# Minibinder design against a Chloroflexota sucrose-phosphatase C-terminal domain protein

The target was a sucrose-phosphatase C-terminal domain-containing protein from a Chloroflexota bacterium, and the sequence used may be only one domain of it.

Target sequence: MNMSERVNREIGELHQFFEDWFLGKLPQTKEAFARFSSHMAEDFHIIPPSGAIISREELINNLWNAHNNTDAEFKIWVENIQVYVRPSFIYATYEEWQRRDGETTVRLSTAIFQEIEGAANQLQWLHVHETWMKP

Starting 88-residue minibinder: MPPFAFNAGDFYDLDYLAERARNQRNAREARAFLRMLRRVIRKMREGLERQARGEELPYSANPERLRRVEEAYRVALRRYRRLRRRER

Here is the predicted structure of the unmutated complex.
């Protein structure tokens, strides 16, 4: 599987994990949560459209406690993934789409990855930067 | 201006969560937002209690984060009550 296919798979699978997690389709266990937590670098940060800088620790805390927090129609999916391979890292841009109760939002995201052993798709997330995009 | 529709980022971006709490558009939306926050708050309180008993969690429970989510709840509840009166 080439790098582009691995990055596409990692991005898609993690967003399917988020959807399943929020809807309560996964058990709230360390094993299930590891699909997310084991793929984040120790110094991972995300910058959402507000410009806050959110650490891995904050993200784990918030995501764990968000398990099964919605029982409405809810979907997360990704579109237009573009992969850029560099000698020491990989980055990608993609659209993160969400729909709930007939309303749609889109974030344009840049993700930075490093290869690691022993994880699904052998990719580790180093950083994500997001901005709002109109659907 | 960021969109006010529900977004999963509401939970990892507490500033955005606070903005959403202030800007619910109608009573139905606000009620759904409040229901979601009640579930999160319950889990966060349980996490603090478990940690206080010495249980290891997959995260470090943080009372300041709970306080921020509880404040967003109170703000959204006031917003909900105003919206409900207006829509009657």
């Amino acid at each position: 599987m080439n790098m582009s296919e691995r990055v596409n798979r990692e991005i898609g699978e993690l967003h399917q994990f988020f959807e399943d997690w929020f809807l309560g389709k996964l058990p709230q266990t360390k094993e299930a949560f590891a699909r997310f937590s084991s793929h984040m670098a120790e110094d991972f940060h995300i910058i959402p459209p507000s410009g806050a800088i959110i650490s891995r620790e904050e993200l784990i805390n918030n995501l764990w406690n968000a398990h099964n927090n919605t029982d409405a129609e809810f979907k997360i999916w990704v579109e237009n993934i573009q992969v850029y391979v560099r000698p020491s890292f990989i980055y990608a841009t993609y659209e993160e789409w969400q729909r709930r109760d007939g309303e749609t939002t889109v974030r344009l995201s840049t993700a930075i990855f490093q290869e690691i052993e022993g994880a699904a798709n052998q990719l580790q997330w180093l950083h994500v930067h997001e901005t709002w995009m109109k659907p | 201006m960021p969109p006010f529709a529900f977004n999963a980022g509401d939970f990892y971006d507490l500033d955005y969560l606070a903005e959403r709490a202030r800007n619910q558009r109608n009573a139905r939306e606000a009620r759904a937002f409040l229901r979601m926050l009640r579930r999160v708050i319950r889990k966060m309180r349980e996490g603090l209690e478990r940690q206080a008993r010495g249980e290891e969690l997959p995260y470090s429970a943080n009372p300041e984060r709970l306080r921020r989510v509880e404040e967003a709840y109170r703000v959204a509840l006031r917003r909900y009550r105003r919206l409900r009166r207006r829509e009657r």

The site spanned the target's helical residues E57 to A66, the loop that follows them, the loop around P48, and a sheet surface bearing Q98, R100, R107 and W132. The binder met it mainly with its N-terminal loop, its second helix and the loop leading into its third helix.

All structures and changes in binding came from computation, and none was measured. Every mutation was in the binder, and each variant was built on and compared with the working design, the best one up to that point.

## 1. D15G+M36P+R65K

D15G+M36P+R65K was predicted to diminish binding and was dropped. Helix 1 residue D15 had only grazed the target. In helix 3, K65 kept the arginine's salt bridge to target E58, while P36 in helix 2 traded packing on target N69 for a backbone hydrogen bond. The pose shifted, possibly because glycine and proline both tend to destabilize helices.

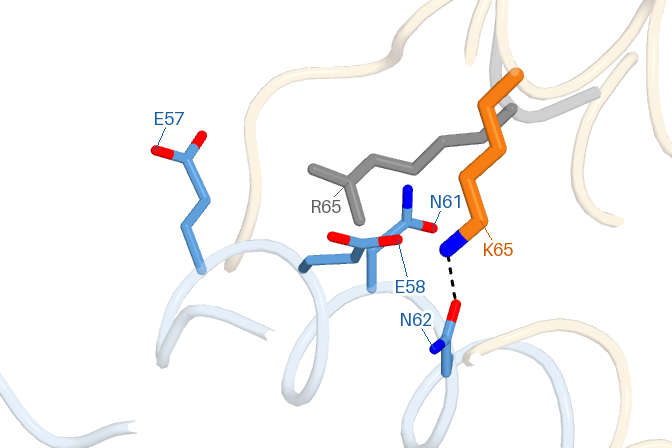
R65K near target E58, N61 and N62, with the old side chain gray, the new one orange and target residues blue. These views use one predicted model apiece and draw its polar contacts as dashes; the text counts only contacts that most of the models share.

## 2. F6L+M44G

F6L+M44G left predicted binding about level, so the starting design stayed. In the N-terminal loop, leucine still packed on target R100 but no longer reached target F74, which binder A8 now touched. Glycine in helix 2 gave up most of M44's contact with target N65. Neither large side chain appeared essential.

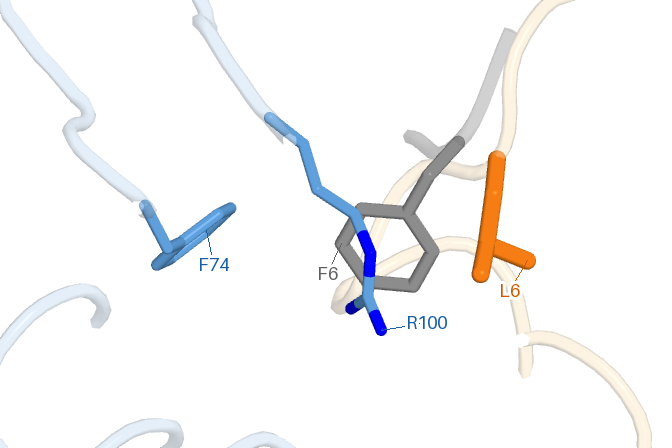
F6L beside target F74 and R100.

## 3. Y16Q

Y16Q was predicted to be tolerated, with no gain to keep. The helix 1 tyrosine had packed on target W132, whereas glutamine merely brushed target S50. Binder Y12 also lost its hydrogen bond to target E130, so neither that bond nor the aromatic pairing seemed to count for much.

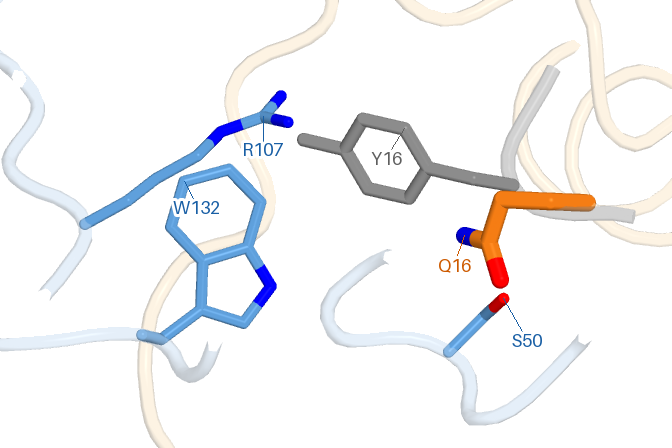
Y16Q with target S50, R107 and W132.

## 4. Y12F+D15N+R39M

Y12F+D15N+R39M came out behind in the prediction. Without its hydroxyl, loop residue 12 lost hydrogen bonds to target R107 and E130, and its ring moved from target I46 and I54 toward L63. In helix 2, methionine still packed on target N69 but could not replace R39's salt bridge to target D71 or its bond to the N68 backbone. Binder N15 made no lasting contact. Either set of polar losses could have been responsible.

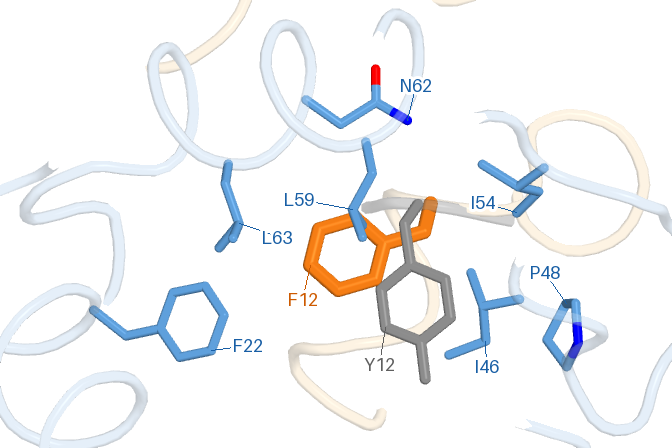
Y12F among target I46, I54, L59, N62 and L63.

## 5. Y16F+R25E+A32F

By the model, Y16F+R25E+A32F was less likely to bind. Binder F16 left target W132, and the loop mutation R25E removed a salt bridge to target E103. The new phenylalanine in helix 2 packed on target R100 while binder F6 lost that contact. Crowding near R100 or added negative charge may have hurt, but the effects could not be separated.

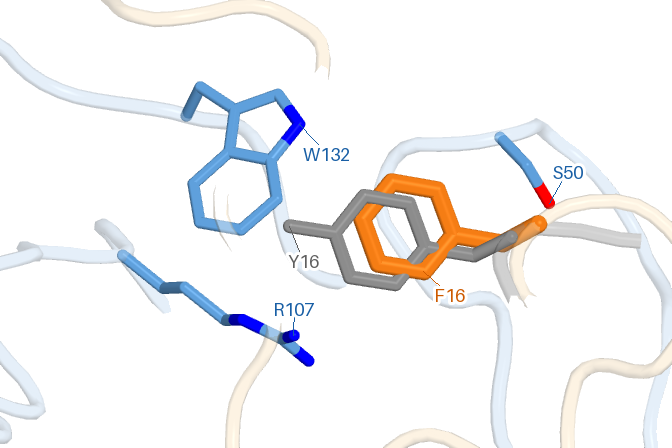
Y16F with target S50, R107 and W132.

## 6. R25H+K43N+P58M

R25H+K43N+P58M made little predicted difference and was not kept. Histidine also gave up the salt bridge to target E103, suggesting that it was dispensable. In helix 2, asparagine exchanged K43's hydrogen bond to target Q28 for bonds to the backbone of target N65 and H67. Loop residue M58 retained the proline's packing on target K30 and W64 and added F33.

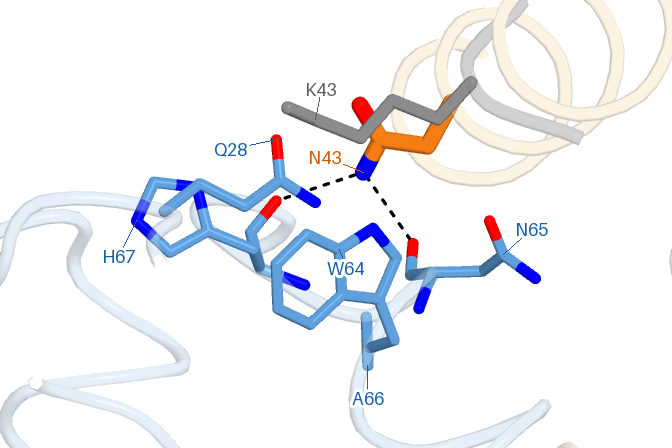
K43N near target Q28, N65 and H67.

## 7. A32E+E56K+Y59L

A32E+E56K+Y59L scored below the working design in the prediction. The binder's loop tyrosine had rested on target I60, N61 and W64 and hydrogen-bonded to N65. The leucine instead lay against target P48 and I54, in a different pose altogether. Binder positions 32 and 56 lost only glancing contacts, and it was unclear which mutation moved the binder.

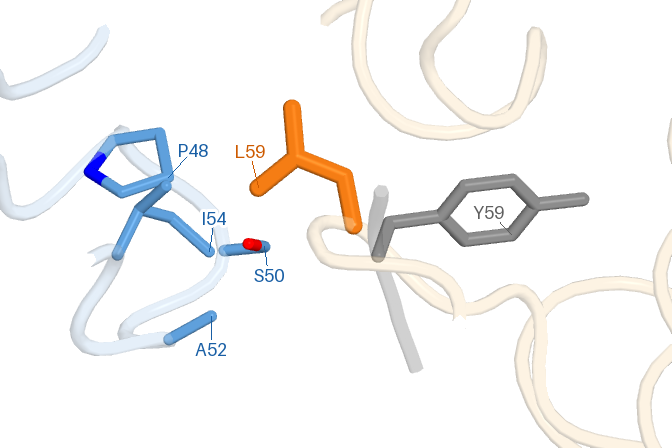
Y59L near target P48, S50, A52 and I54, with the old binder laid onto the new pose.

## 8. F6L

Taken alone, F6L was neutral in the prediction, and the working design stood. Leucine only skimmed target Q98, R100 and R107, where phenylalanine had packed on F74 and R100. As in variant 2, the ring appeared to contribute little.

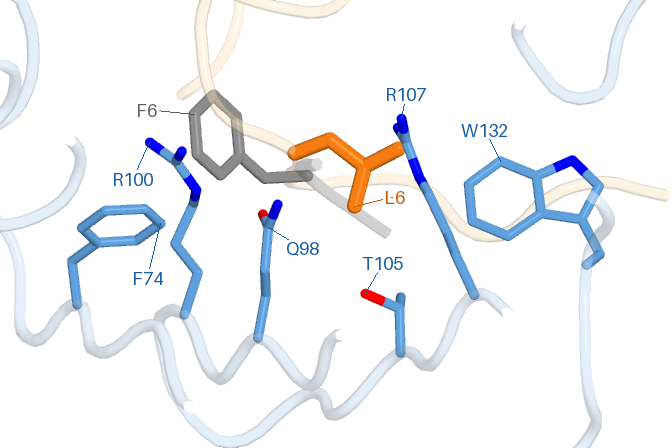
F6L with target F74, Q98, R100 and R107.

## 9. M36A

M36A was predicted to be damaging. Alanine was too short to pack properly on target N69. Binder R39, a helical turn away, also lost its contacts with target N68 and N69, and binder K43 let go of target Q28. The methionine's bulk probably helped seat helix 2 against this target loop.

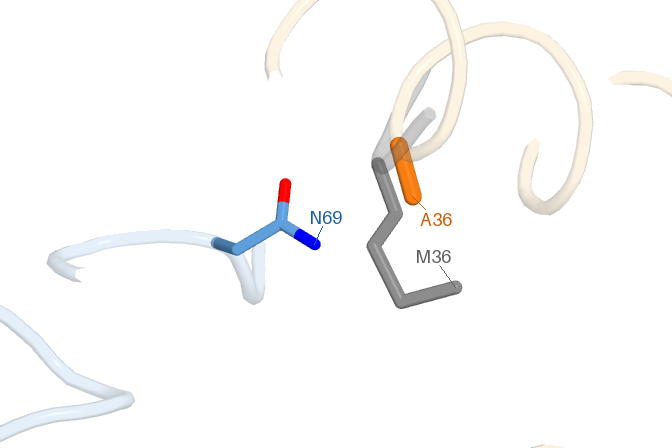
M36A opposite target N69.

## 10. F4R

F4R was predicted to boost binding and became the working design. Neither side chain at this loop position made lasting contact with the target. Nearby, binder N7, A8 and F11 gained packing on target R107, F74 and N62 respectively, while binder Y12 lost target I54 and E130. The benefit was presumably indirect, and the contacts did not explain it.

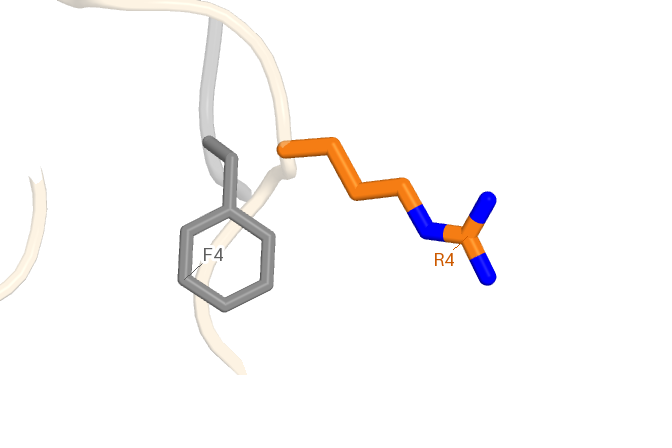
F4R, with no target residue close enough to be drawn.

## 11. F6L+Y12D+R39H

F6L+Y12D+R39H fell far behind in the prediction. Aspartate contacted target I54 and N62 but lost the tyrosine's packing on target L59, bringing a charge to a largely hydrophobic patch. Histidine lost R39's salt bridge to target D71, binder L6 scarcely reached target R100, and the pose shifted. Since F6L had been tolerated alone, the other two mutations were the likelier causes.

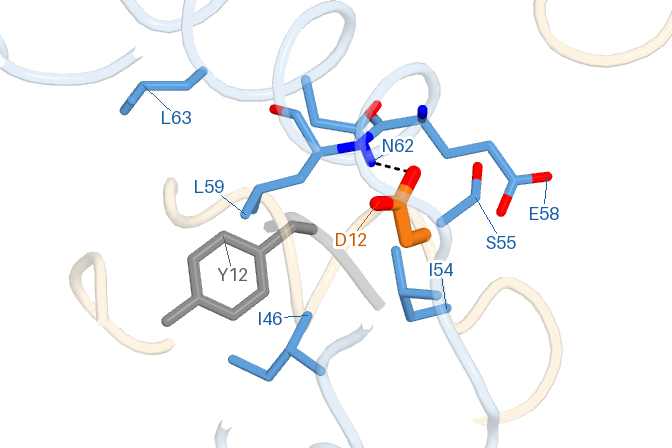
Y12D among target I46, I54, L59, N62 and L63.

## 12. D10N+D13E+R65E

The model rated D10N+D13E+R65E much less likely to bind. In the N-terminal loop, D10N removed a salt bridge to target R107, although E13 kept the aspartate's contacts with target P48 and S50. R65E replaced the salt bridge to target E58 with a like charge. The pose shifted, and binder N7 lost its hydrogen bonds to target Q98 and T105. Poorer charge pairing was a plausible cause.

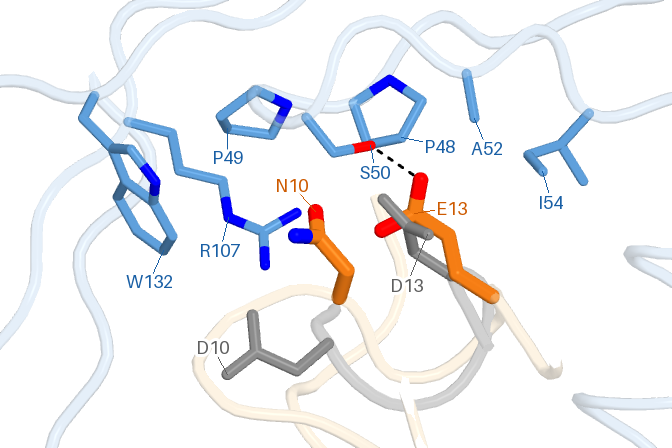
D13E and D10N near target P48, S50 and R107.

## 13. A32R+A61P

A32R+A61P came out ahead in the prediction, and both mutations were carried forward. Neither alanine had held a steady contact. From helix 2, arginine formed salt bridges with target D71 and D101, despite the like charge of target R100 nearby. Proline only grazed target N61, though it may have stiffened the binder's loop, and binder Y12 regained hydrogen bonds to target R107 and E130. The salt bridges were an attractive explanation, but A32R was not tested alone.

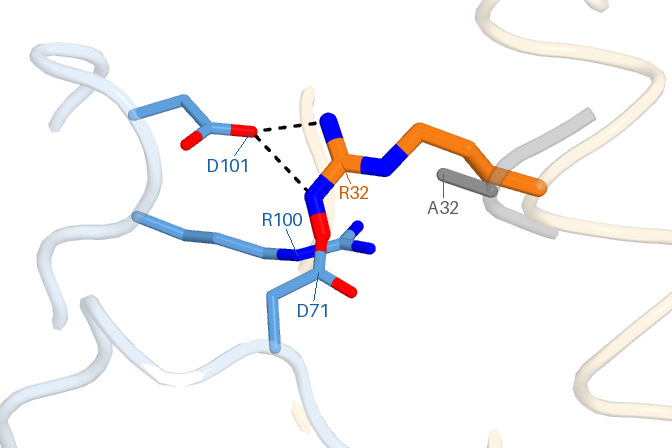
A32R with target D71, R100 and D101.

## 14. M36F+R65Q

M36F+R65Q was predicted to be tolerated but was not adopted. Phenylalanine packed on target N69 as methionine had, consistent with a need for bulk there. Glutamine replaced the salt bridge to target E58 with a hydrogen bond to target N61, so binder position 65 did not seem to require a positive charge.

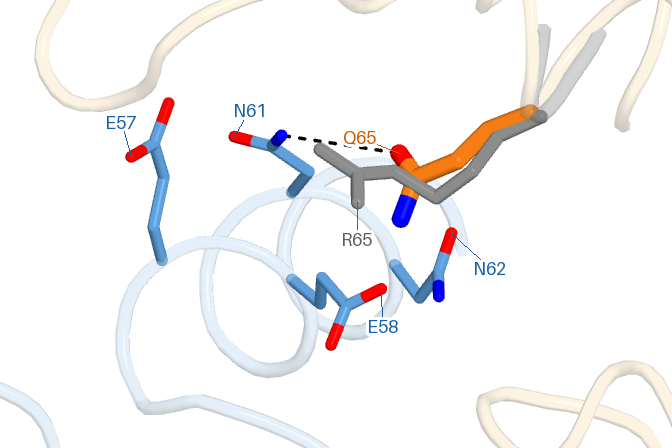
R65Q beside target E58 and N61.

## 15. P3S+Y16E+P58M

P3S+Y16E+P58M was predicted to diminish binding sharply. Binder P3 had packed on target T105 and W132, Y16 on W132, and P58 on K30 and W64. The model could not place the variant reliably, leaving no new contacts to interpret. Losing both partners of W132 and the rigidity of two loop prolines may have been too much at once.

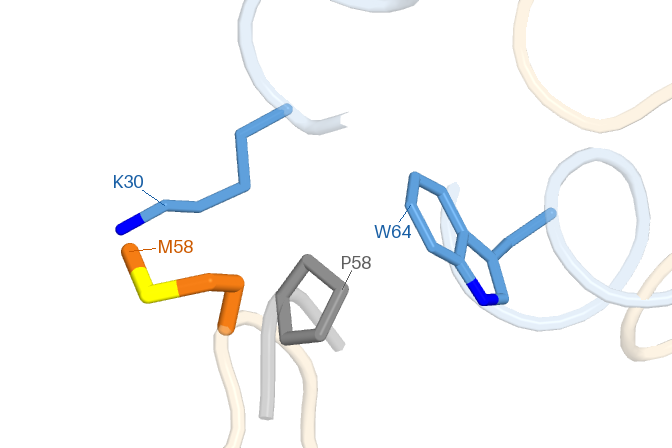
P58M near target K30 and W64, with the variant laid onto the earlier design's pose.

## 16. N7Q+Y12F

N7Q+Y12F scored far below the working design in the prediction. The longer glutamine kept hydrogen bonds to target T105 and R107, but its bond to target Q98 was lost, as was that of binder A8. Phenylalanine again lost the bonds to target R107 and E130 and moved from I46, P48 and I54 toward F22 and L63. The hydroxyl may have helped position the ring, although N7Q could have shared the blame.

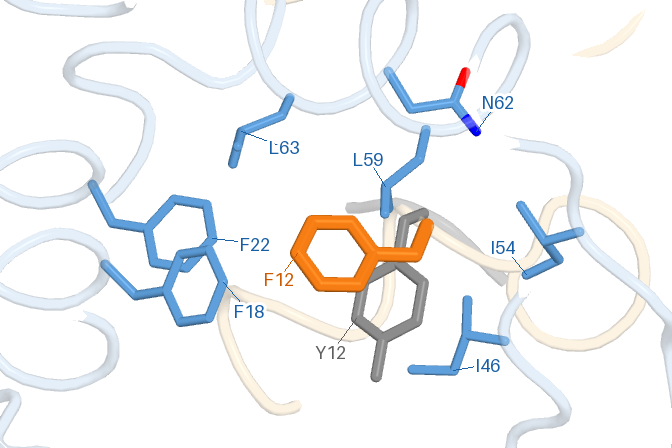
Y12F among target F22, I46, I54, L59 and L63.

## 17. A8P+K43N+Y59G

A8P+K43N+Y59G was predicted to be advantageous, and all three mutations entered the working design. Proline kept alanine's packing on target F22 and F74, added T70 and R100, and made a backbone hydrogen bond to N69. Binder G9 took over the backbone bond to target Q98. Asparagine again bonded to the backbone of target N65 and H67, while glycine surrendered the tyrosine's packing on target N61, W64 and N65. A snugger, stiffer N-terminal loop may have helped, but no mutation was isolated.

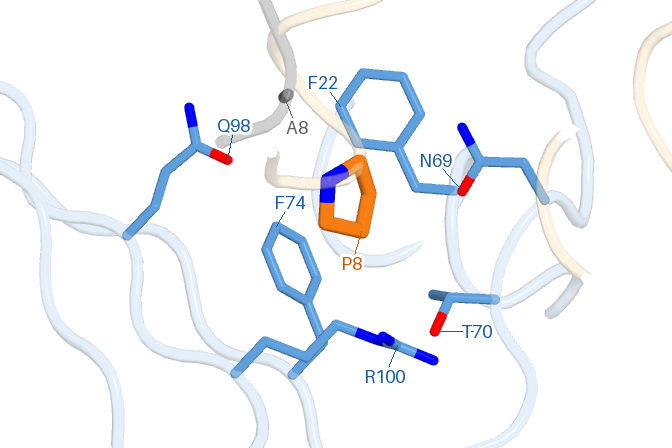
A8P with target F22, N69, T70, F74 and R100.

## 18. D10E+F11L

D10E+F11L was much less likely to bind, by the model. Glutamate preserved the salt bridge to target R107, but leucine lost F11's packing on target N69 and made only a backbone bond to target N62. Binder N7 lost contact with target Q98 and T105, and binder P8 with target T70. Even conservative swaps apparently disturbed the fit of this loop.

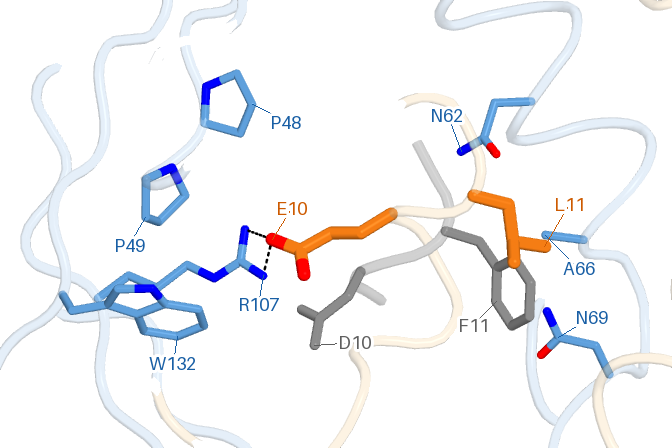
F11L and D10E near target N62, N69 and R107.

## 19. R39Y

R39Y came out behind in the prediction. Tyrosine still packed on target N69 but lost arginine's salt bridge to target D71 and its hydrogen bonds to N68 and the T70 backbone. As a lone mutation, it gave the clearest sign that this target loop preferred a long, positively charged hydrogen-bond donor to bulk alone.

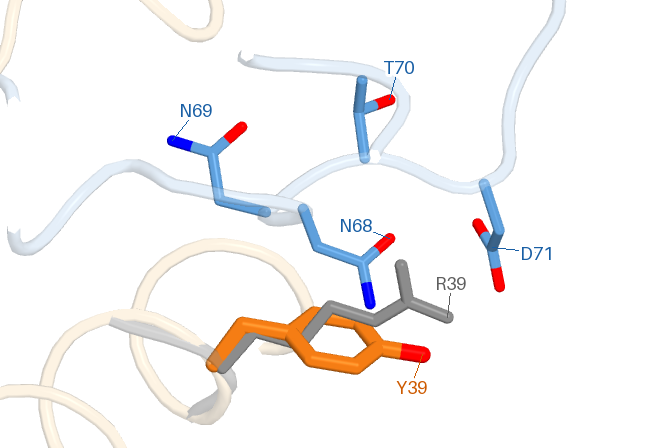
R39Y against target N68, N69, T70 and D71.

## The final design

Variant 17 was the best overall, carrying F4R+A8P+A32R+K43N+Y59G+A61P. It was far more likely to bind than the starting design, by the model, and its interface was predicted with confidence.

Final sequence: MPPRAFNPGDFYDLDYLAERARNQRNAREARRFLRMLRRVIRNMREGLERQARGEELPGSPNPERLRRVEEAYRVALRRYRRLRRRER

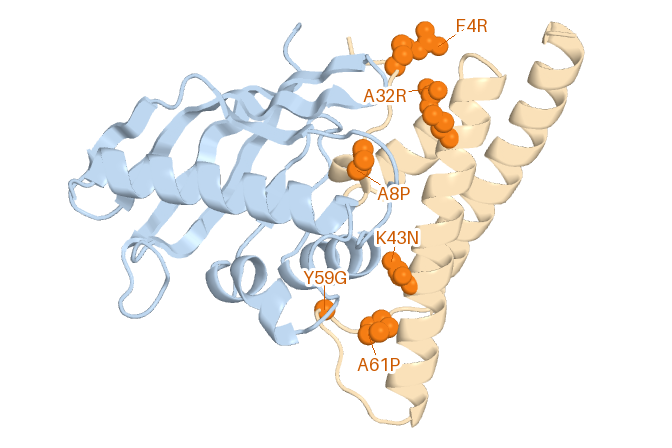
The final complex, with the target pale blue, the binder pale orange and side chains that differ from the start as orange spheres.

## What this target wants from a binder

The predictions favored a closely fitted N-terminal loop. Binder P8 packed against target F22 and F74, N7 hydrogen-bonded to target T105, D10 paired with target R107, and F11 rested on target N69. Binder Y12 laid its ring on target I46, I54, L59 and L63 and hydrogen-bonded to E130. Every variant that altered binder position 7, 10, 11 or 12 fell behind, even with similar side chains, though each carried other mutations too.

Along helix 2, the model favored arginine at 39 for target D71 and the neighboring backbone, and a bulky hydrophobic residue at 36 for target N69. Arginine at 32, facing target D101, and asparagine at 43, bonding to the target backbone, each arrived in an improved combination. Arginine at 4 helped without a direct contact.

Binder positions 6, 16, 25, 44, 58 and 65 each tolerated a substitution, and 59 did not need its tyrosine. The predictions argued most directly against shrinking M36 or replacing R39. On evidence from combined mutations only, they also disfavored acidic residues at binder positions 12, 32 and 65, and removing both P3 and Y16 from target W132.